A helical minibinder against a VOC family protein

The target is a VOC family protein from a Nitrososphaerota archaeon, possibly a single domain of it.

Target sequence: MVTKTIVHFEIPANEVERLSGFYRTVFGWKFEKAKMPGFDYWLISTGPRGKSVGGGMYKKMGPNDGARNFIGVEEIDSAIETFKKAGGTEVVGKQEVPGQGWSFIGADPEGNVIALWEQMKPARRAGRRRKSKRR

Starting binder, 71 residues: MRKFFKNYTEEEFKQLLKEYPEIVISWLFFLIAYVLEQYEEGNLTEEELEKFLKDFEEFMKEIKEILKELQ

Here is the predicted structure of the unmutated complex.
Amino acid sequence: MVTKTIVHFEIPANEVERLSGFYRTVFGWKFEKAKMPGFDYWLISTGPRGKSVGGGMYKKMGPNDGARNFIGVEEIDSAIETFKKAGGTEVVGKQEVPGQGWSFIGADPEGNVIALWEQMKPARRAGRRRKSKRR
Amino acid sequence: MRKFFKNYTEEEFKQLLKEYPEIVISWLFFLIAYVLEQYEEGNLTEEELEKFLKDFEEFMKEIKEILKELQ
């Protein structure tokens, strides 16, 4: 796991087709619409897997919607403590995503929203098979 | 039953959606991107992915209902 780096980014757009076209033209980024019902979301590839940071694009949904970065951390509780001591504020408190990790969403001292993400450690098996049943 | 934001009461979650709907939805989009990547890396089975997507879809329906109530 790469820590203290951007691991994902979000770009909200008023017109997804036009804005994604800009990024394809300028940087050669690739966009693939995720297959999920109810909401439209485009996955962004900026380069080779494992060597680049990917993101997503979606239609703006509210008055405060803007670009956001998700930053990987080694240990979410200590990262939250440091974030708050440095003048950050909480927007969405620590969330466990079962089997996947933990998140926290806050604002820096100037109100820019950022997310912290701790990926769950290797207690899960690495590989292509589903997680074995625990017994 | 809600699989996400379990540490928020229903009233706390409605307040969060009222104040920061785009942040909650963007967070869910991150989860989709993350989970799809984990599946491609072999860290999830198809069954685990399908269960996540089903739970996710149910939660999105709940969010849409709450947002209608809040107008």
């Amino acid at each position: 796991m790469v820590t203290k780096t951007i691991v994902h980014f979000e770009i909200p757009a008023n017109e997804v087709e036009r804005l994604s076209g800009f990024y394809r033209t300028v940087f050669g980024w690739k966009f693939e619409k995720a297959k999920m019902p109810g909401f439209d979301y485009w996955l962004i590839s900026t380069g080779p897997r494992g060597k680049s940071v990917g993101g997503g694009m979606y239609k703006k949904m509210g008055p405060n919607d803007g670009a956001r970065n998700f930053i990987g951390v080694e240990e979410i509780d200590s990262a939250i403590e440091t974030f708050k001591k440095a003048g950050g504020t909480e927007v969405v408190g620590k969330q466990e995503v079962p089997g996947q990790g933990w998140s926290f969403i806050g604002a820096d001292p100037e109100g820019n929203v950022i997310a912290l993400w701790e990926q769950m450690k290797p207690a899960r098996r690495a590989g292509r098979r589903r997680k074995s049943k625990r017994r | 039953m809600r699989k996400f934001f379990k540490n928020y009461t229903e009233e706390e979650f409605k307040q969060l959606l009222k104040e920061y709907p785009e942040i909650v939805i963007s967070w869910l989009f991150f989860l989709i991107a993350y989970v799809l990547e984990q599946y491609e890396e072999g860290n999830l089975t198809e069954e685990e992915l399908e269960k996540f997507l089903k739970d996710f879809e149910e939660f999105m329906k709940e969010i849409k209902e709450i947002l209608k109530e809040l107008q």

The structures and effects described here come from modelling, and none has been checked by experiment.

The binder has three helices. The second lies across the target's strands, presenting Trp27, Phe29, Phe30, Leu31 and Tyr34. The third meets the target loop from Met36 to Phe39, while the binder's N-terminal loop and first helix rest near the target's Val91 to Gln95. This is the initial working design.

The first mutant changes Glu22 to Leu and Phe30 to Ala. Glu22 lies against the target's Asn64 and Asp65, and Phe30 against its His8, Phe70 and Trp117. The pair is predicted to be very harmful to binding, and no reliable placement emerges. Alanine would leave an aromatic pocket empty, though either change could be responsible.

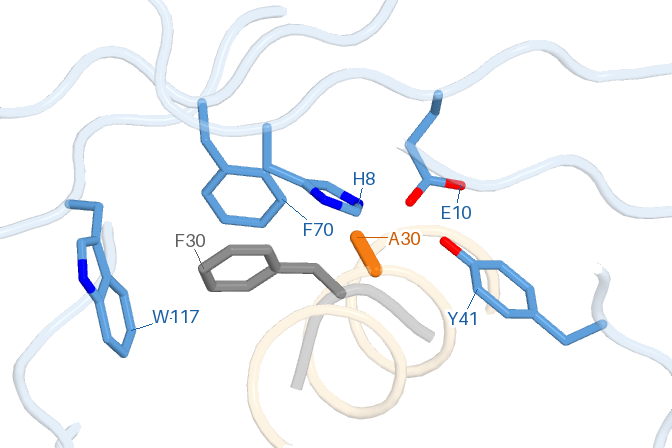
Phe30 to Ala near the target's His8, Phe70 and Trp117, with the old side chain gray, the new one orange and target residues blue. Dashes in these pictures mark polar contacts in a single prediction; the text counts only contacts that most of the models share.

The next changes Tyr8 to Lys, Leu44 to Lys and Glu47 to Arg. Tyr8 hydrogen-bonds to the target's Gly93 backbone and touches its Gln95, Leu44 grazes its Gln100, and Glu47 makes no lasting contact. This mutant is expected to bind about as well as the working design, which is retained. Lys8 loses the hydrogen bond, but Lys44 forms bonds to the target's Gly99 backbone and Gln100, perhaps compensating.

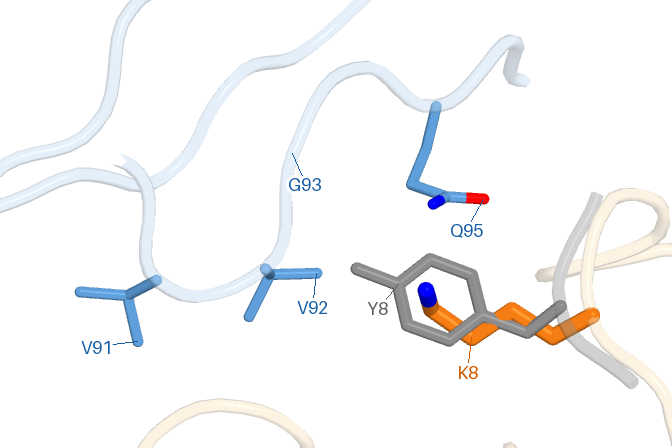
Tyr8 to Lys beside the target's Val92, Gly93 and Gln95.

Leu16 to Val is then paired with Glu22 to Leu. Leu16 rests on the target's Val92, and Glu22 by its Asn64 and Asp65. Predicted affinity comes out far behind. Val16 scarcely reaches Val92, and Leu22 meets the target's Met61 and Asp65. A shortened hydrophobic contact and a greasy group beside a carboxylate are both plausible costs.

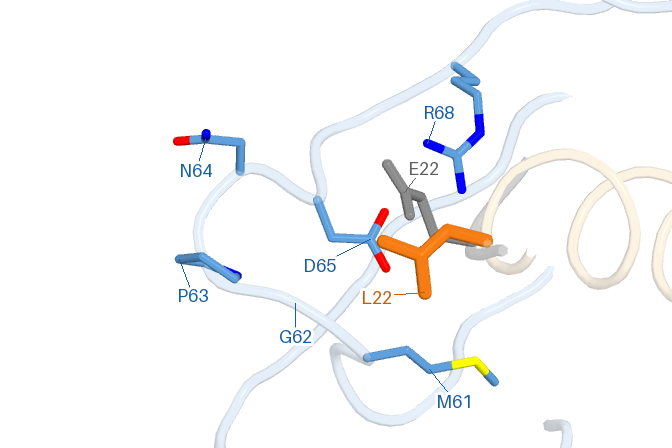
Glu22 to Leu beside the target's Met61, Asn64 and Asp65.

Another mutant combines Ile25 to Arg, Tyr34 to Phe and Glu47 to Arg. Ile25 touches the target's Phe39 and Met61, Tyr34 its Gln100, Trp117 and Gln119, and Glu47 nothing consistently. The modelled effect on binding is negligible, and the changes are not kept. Arg25 lies along the target's Tyr58 and Met61. Phe34 keeps the tyrosine's partners, suggesting that the hydroxyl is dispensable.

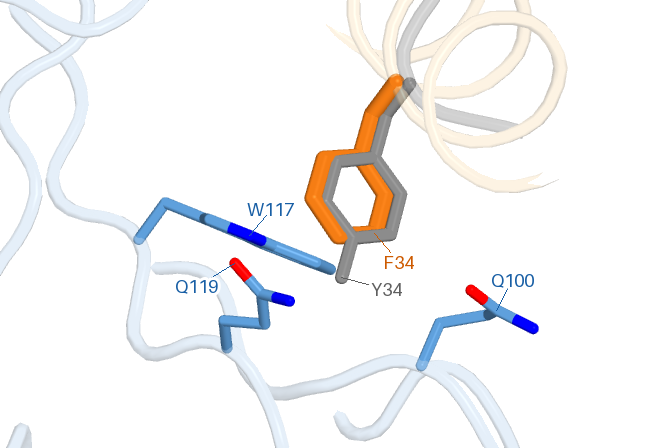
Tyr34 to Phe among the target's Gln100, Trp117 and Gln119.

Phe30 to Tyr and Leu31 to Tyr alter neighbors that both touch the target's Trp117, with Leu31 also reaching its Val97. This is predicted to be a much weaker binder. The old contacts persist, and hydrogen bonds appear from the Tyr30 backbone to the target's Glu10 and from Tyr31 to its Ser103. These may not repay the cost of burying larger, more polar groups.

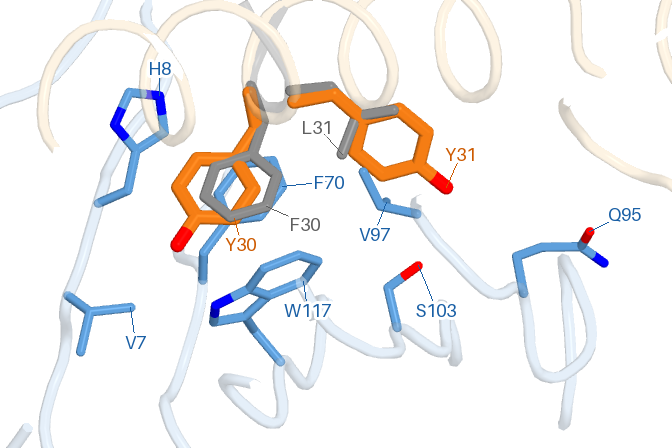
Phe30 to Tyr and Leu31 to Tyr near the target's Phe70, Val97, Ser103 and Trp117.

Next come Phe5 to Leu, Glu22 to Asp and Lys64 to Gln. Phe5 touches the target's Val92 and Gln95, Glu22 borders its Asn64 and Asp65, and Lys64 bonds to its Gly38 backbone and touches its Phe39. Computed affinity comes out even, so the working design stands. Leu5 retains only Gln95, and Gln64 only Phe39. Asp22 bonds to the backbone of the target's Asn64 and Asp65, a gain possibly offset by the like charge of Asp65.

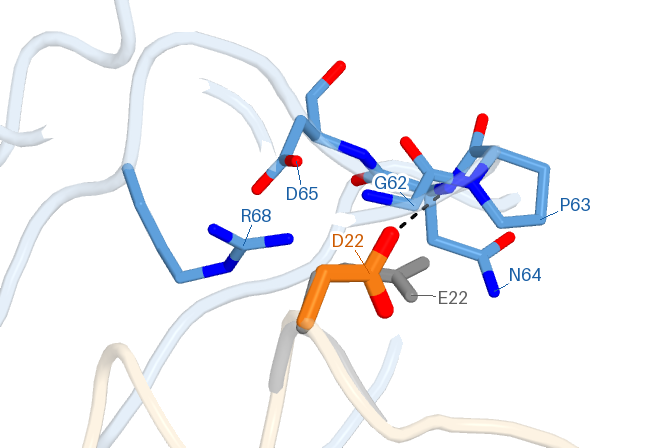
Glu22 to Asp beside the target's Gly62, Asn64 and Asp65.

Leu16 to Trp and Glu48 to Trp replace a residue resting on the target's Val92 and one with no persistent partner. The pair is predicted to harm binding. Trp16 spans the target's Val92 and Gln95, and Trp48 reaches its Gln100, but the binder's Phe5, Asn7 and Val35 lose contacts with these same residues. The bulky rings may simply displace their neighbors.

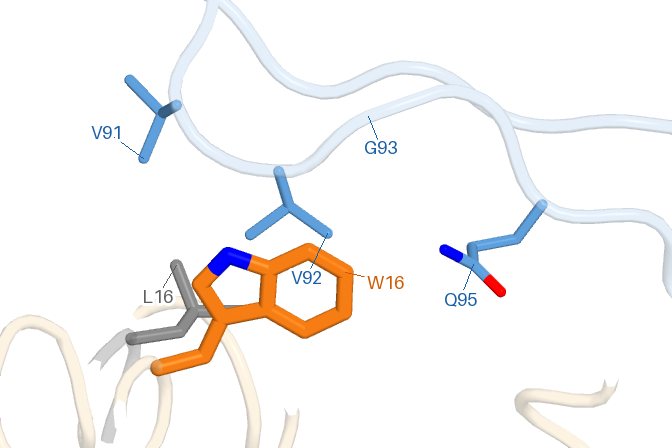
Leu16 to Trp beside the target's Val92 and Gln95.

Phe5 to Leu returns with Met60 to His. Phe5 lies on the target's Val92 and Gln95, and Met60 on its Phe39. This is expected to be the stronger binder, and it becomes the working design. Leu5 touches Gln95, while His60 keeps Phe39 and bonds to the target's Gly38 backbone. The binder's Leu28, Ile32 and Leu53 also gain contacts with that loop. A closer fit there may explain the gain, although neither change is tried alone.

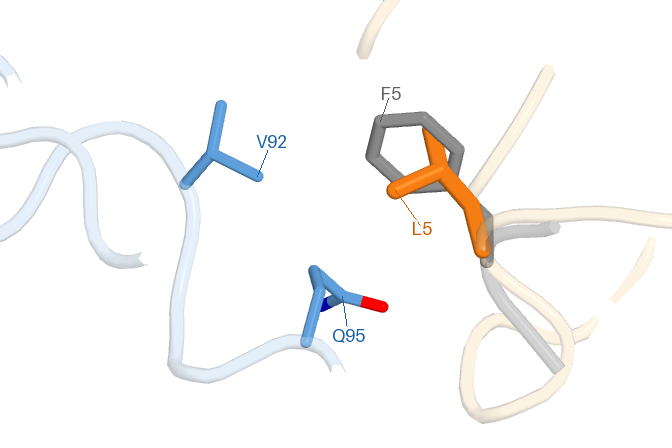
Phe5 to Leu beside the target's Val92 and Gln95.

On this background, Ile25 to Leu accompanies Phe30 to Leu. Ile25 now touches the target's Met61, and Phe30 still occupies the aromatic pocket. Predicted affinity falls far behind, and the model finds no dependable binding position. Since position 25 earlier accepted arginine, the lost ring is the likelier cause.

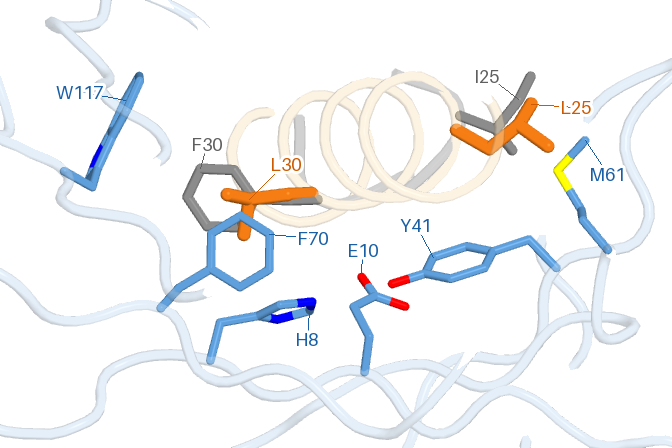
Phe30 to Leu and Ile25 to Leu, overlaid on the earlier design's pose, near the target's His8, Met61, Phe70 and Trp117.

Leu16 to Val is now paired with Glu40 to Gln. Leu16 covers the target's Val92, and Glu40 forms a salt bridge with its Arg49. The computed effect on binding is harmful. Both new residues only brush those partners, so reduced reach and lost charge may each contribute.

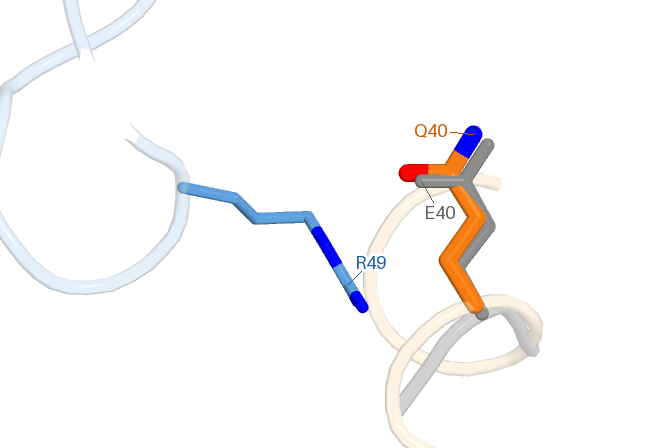
Glu40 to Gln opposite the target's Arg49.

Leu28 to Gln, Phe56 to Ser and His60 to Glu all concern the target's Phe39, which Leu28 and His60 contact and Phe56 grazes. His60 also bonds to the target's Gly38 backbone. The mutant is predicted to be a weaker binder than the working design. Gln28 and Ser56 lose touch with the target, while Glu60 bonds to the Phe39 backbone. That bond appears a poor substitute for nonpolar cover around the ring.

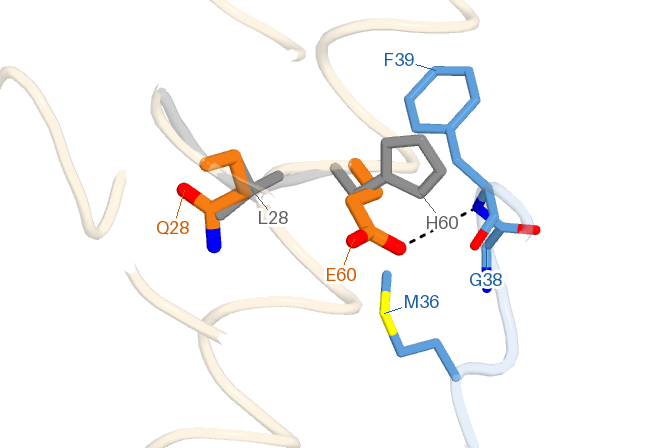
His60 to Glu and Leu28 to Gln near the target's Met36, Gly38 and Phe39.

Phe29 to Ile comes with Gln38 to Ser. Phe29 sits among the target's Phe39, Tyr41 and Tyr58, and Gln38 skims its Gln100 and Gln119. Modelled affinity comes out far behind. Ile29 keeps its aromatic neighbors and also meets the target's Glu10, while Ser38 bonds to its Gln100. The contacts do not explain the drop, though a branched chain may fit among rings less well than a flat one.

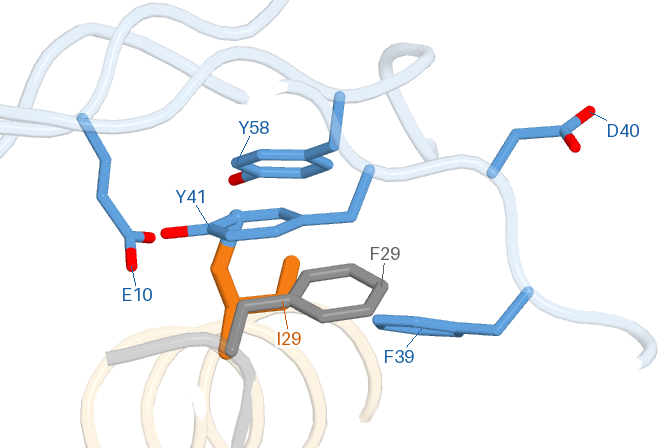
Phe29 to Ile among the target's Glu10, Phe39, Tyr41 and Tyr58.

Another mutant carries Leu5 to Ile, Asn7 to Asp and Phe30 to Tyr. Leu5 touches the target's Gln95, Asn7 hydrogen-bonds to it, and Phe30 fills the aromatic pocket. Together they are predicted to harm binding. Ile5 keeps its contact, Asp7 loses the bond, and Tyr30 repeats its backbone bond to the target's Glu10. The missing amide and the added hydroxyl are both suspects.

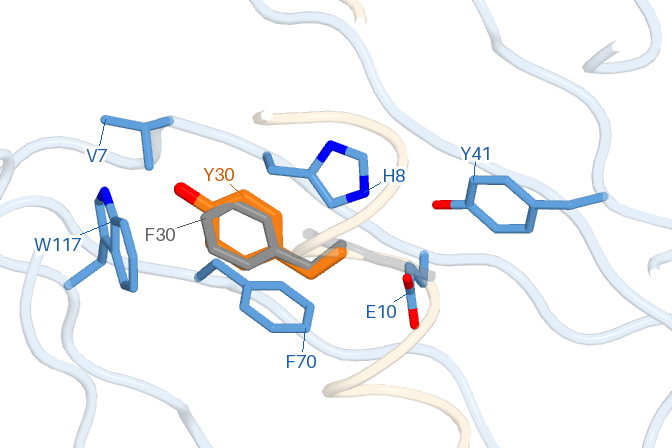
Phe30 to Tyr among the target's His8, Glu10, Phe70 and Trp117.

Glu22 to Tyr is then combined with Phe30 to Tyr. Glu22 now borders the target's Met61 and Asp65, and Phe30 its His8, Phe70 and Trp117. This is expected to be a far weaker binder, and its placement is uncertain. Every mutant with Tyr30 has fared poorly, as has every one with a large uncharged residue at 22, so both may contribute.

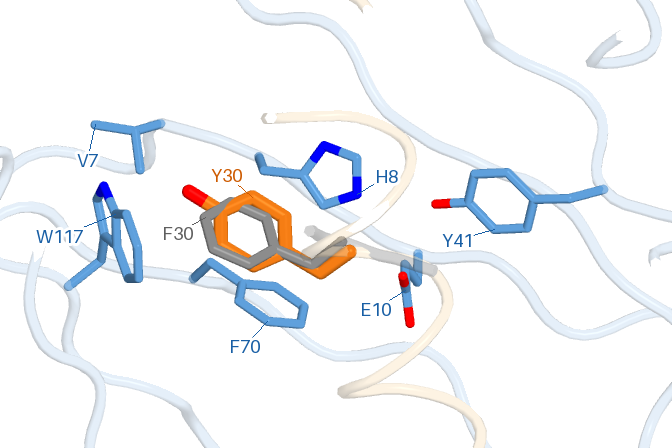
Phe30 to Tyr near the target's His8, Tyr41, Phe70 and Trp117.

Asn7 to Asp recurs with Leu36 to Trp and Leu44 to Phe. Asn7 bonds to the target's Gln95, while Leu36 and Leu44 lightly touch its Leu43 and Gln100, respectively. Expected affinity comes out far behind. Asp7 again loses the bond, Trp36 meets the target's Lys35, and Phe44 its Gln100. Aspartate cannot donate a hydrogen bond as asparagine does, and the added rings may suit these polar partners poorly.

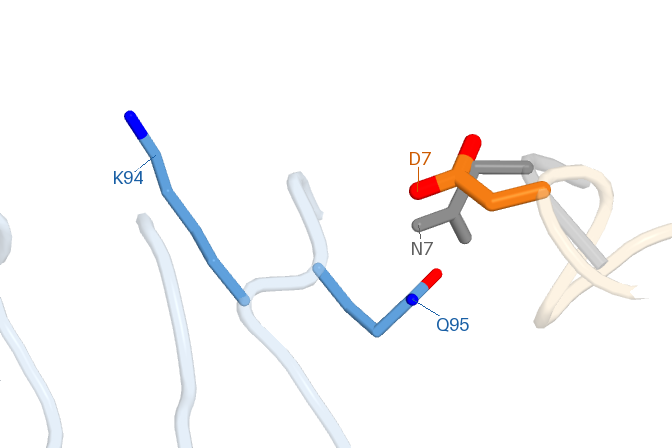
Asn7 to Asp beside the target's Lys94 and Gln95.

Tyr34 to Asn is joined by Lys54 to Gln and Phe56 to Ile. Tyr34 lies against the target's Gln100, Trp117 and Gln119, Lys54 has no regular partner, and Phe56 grazes its Phe39. The combination is predicted to benefit binding and is carried forward. Asn34 keeps Trp117 and hydrogen-bonds to Gln119, Ile56 settles against Phe39, and Gln54 stays clear. The binder's Val35, Gln38 and Phe52 gain contacts too. A small amide may suit this partly polar edge, but the credit cannot be divided.

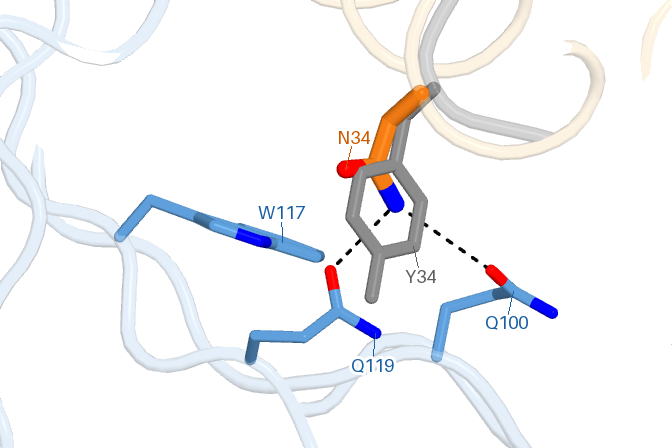
Tyr34 to Asn among the target's Gln100, Trp117 and Gln119.

This design is the best overall, with a confidently modelled interface and stronger predicted binding than the start. It carries Phe5 to Leu, Tyr34 to Asn, Lys54 to Gln, Phe56 to Ile and Met60 to His.

Final binder: MRKFLKNYTEEEFKQLLKEYPEIVISWLFFLIANVLEQYEEGNLTEEELEKFLQDIEEFHKEIKEILKELQ

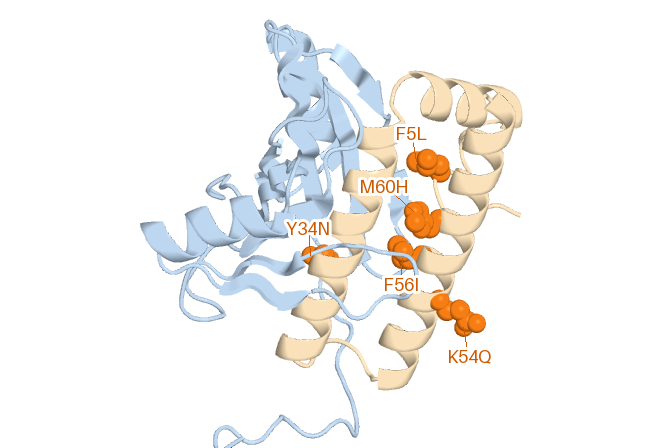
The final complex, with the target pale blue, the binder pale orange and the changed side chains as orange spheres.

Although changes were always made in groups, the predictions favor a hydrophobic core on the binder's second helix. Phe30 fills the pocket of the target's His8, Phe70 and Trp117, with Leu31 alongside, and Phe29 meets its Phe39, Tyr41 and Tyr58. The binder's Ser26 and Trp27, never varied, bond to the target's Arg68 and Ser103. Around the target's Phe39, the models prefer binder residues that offer nonpolar or ring surface, such as Ile32, Ile56 and His60.

At the rim, they favor leucine at binder position 16, an acidic residue at 22, asparagine at 7 and 34 facing the target's Gln95 and Gln119, and glutamate at 40 opposite its Arg49. They disfavor shrinking or hydroxylating Phe30, removing the ring at 29, making 28 and 56 polar, and adding bulky hydrophobic groups at the edges, even when new contacts result.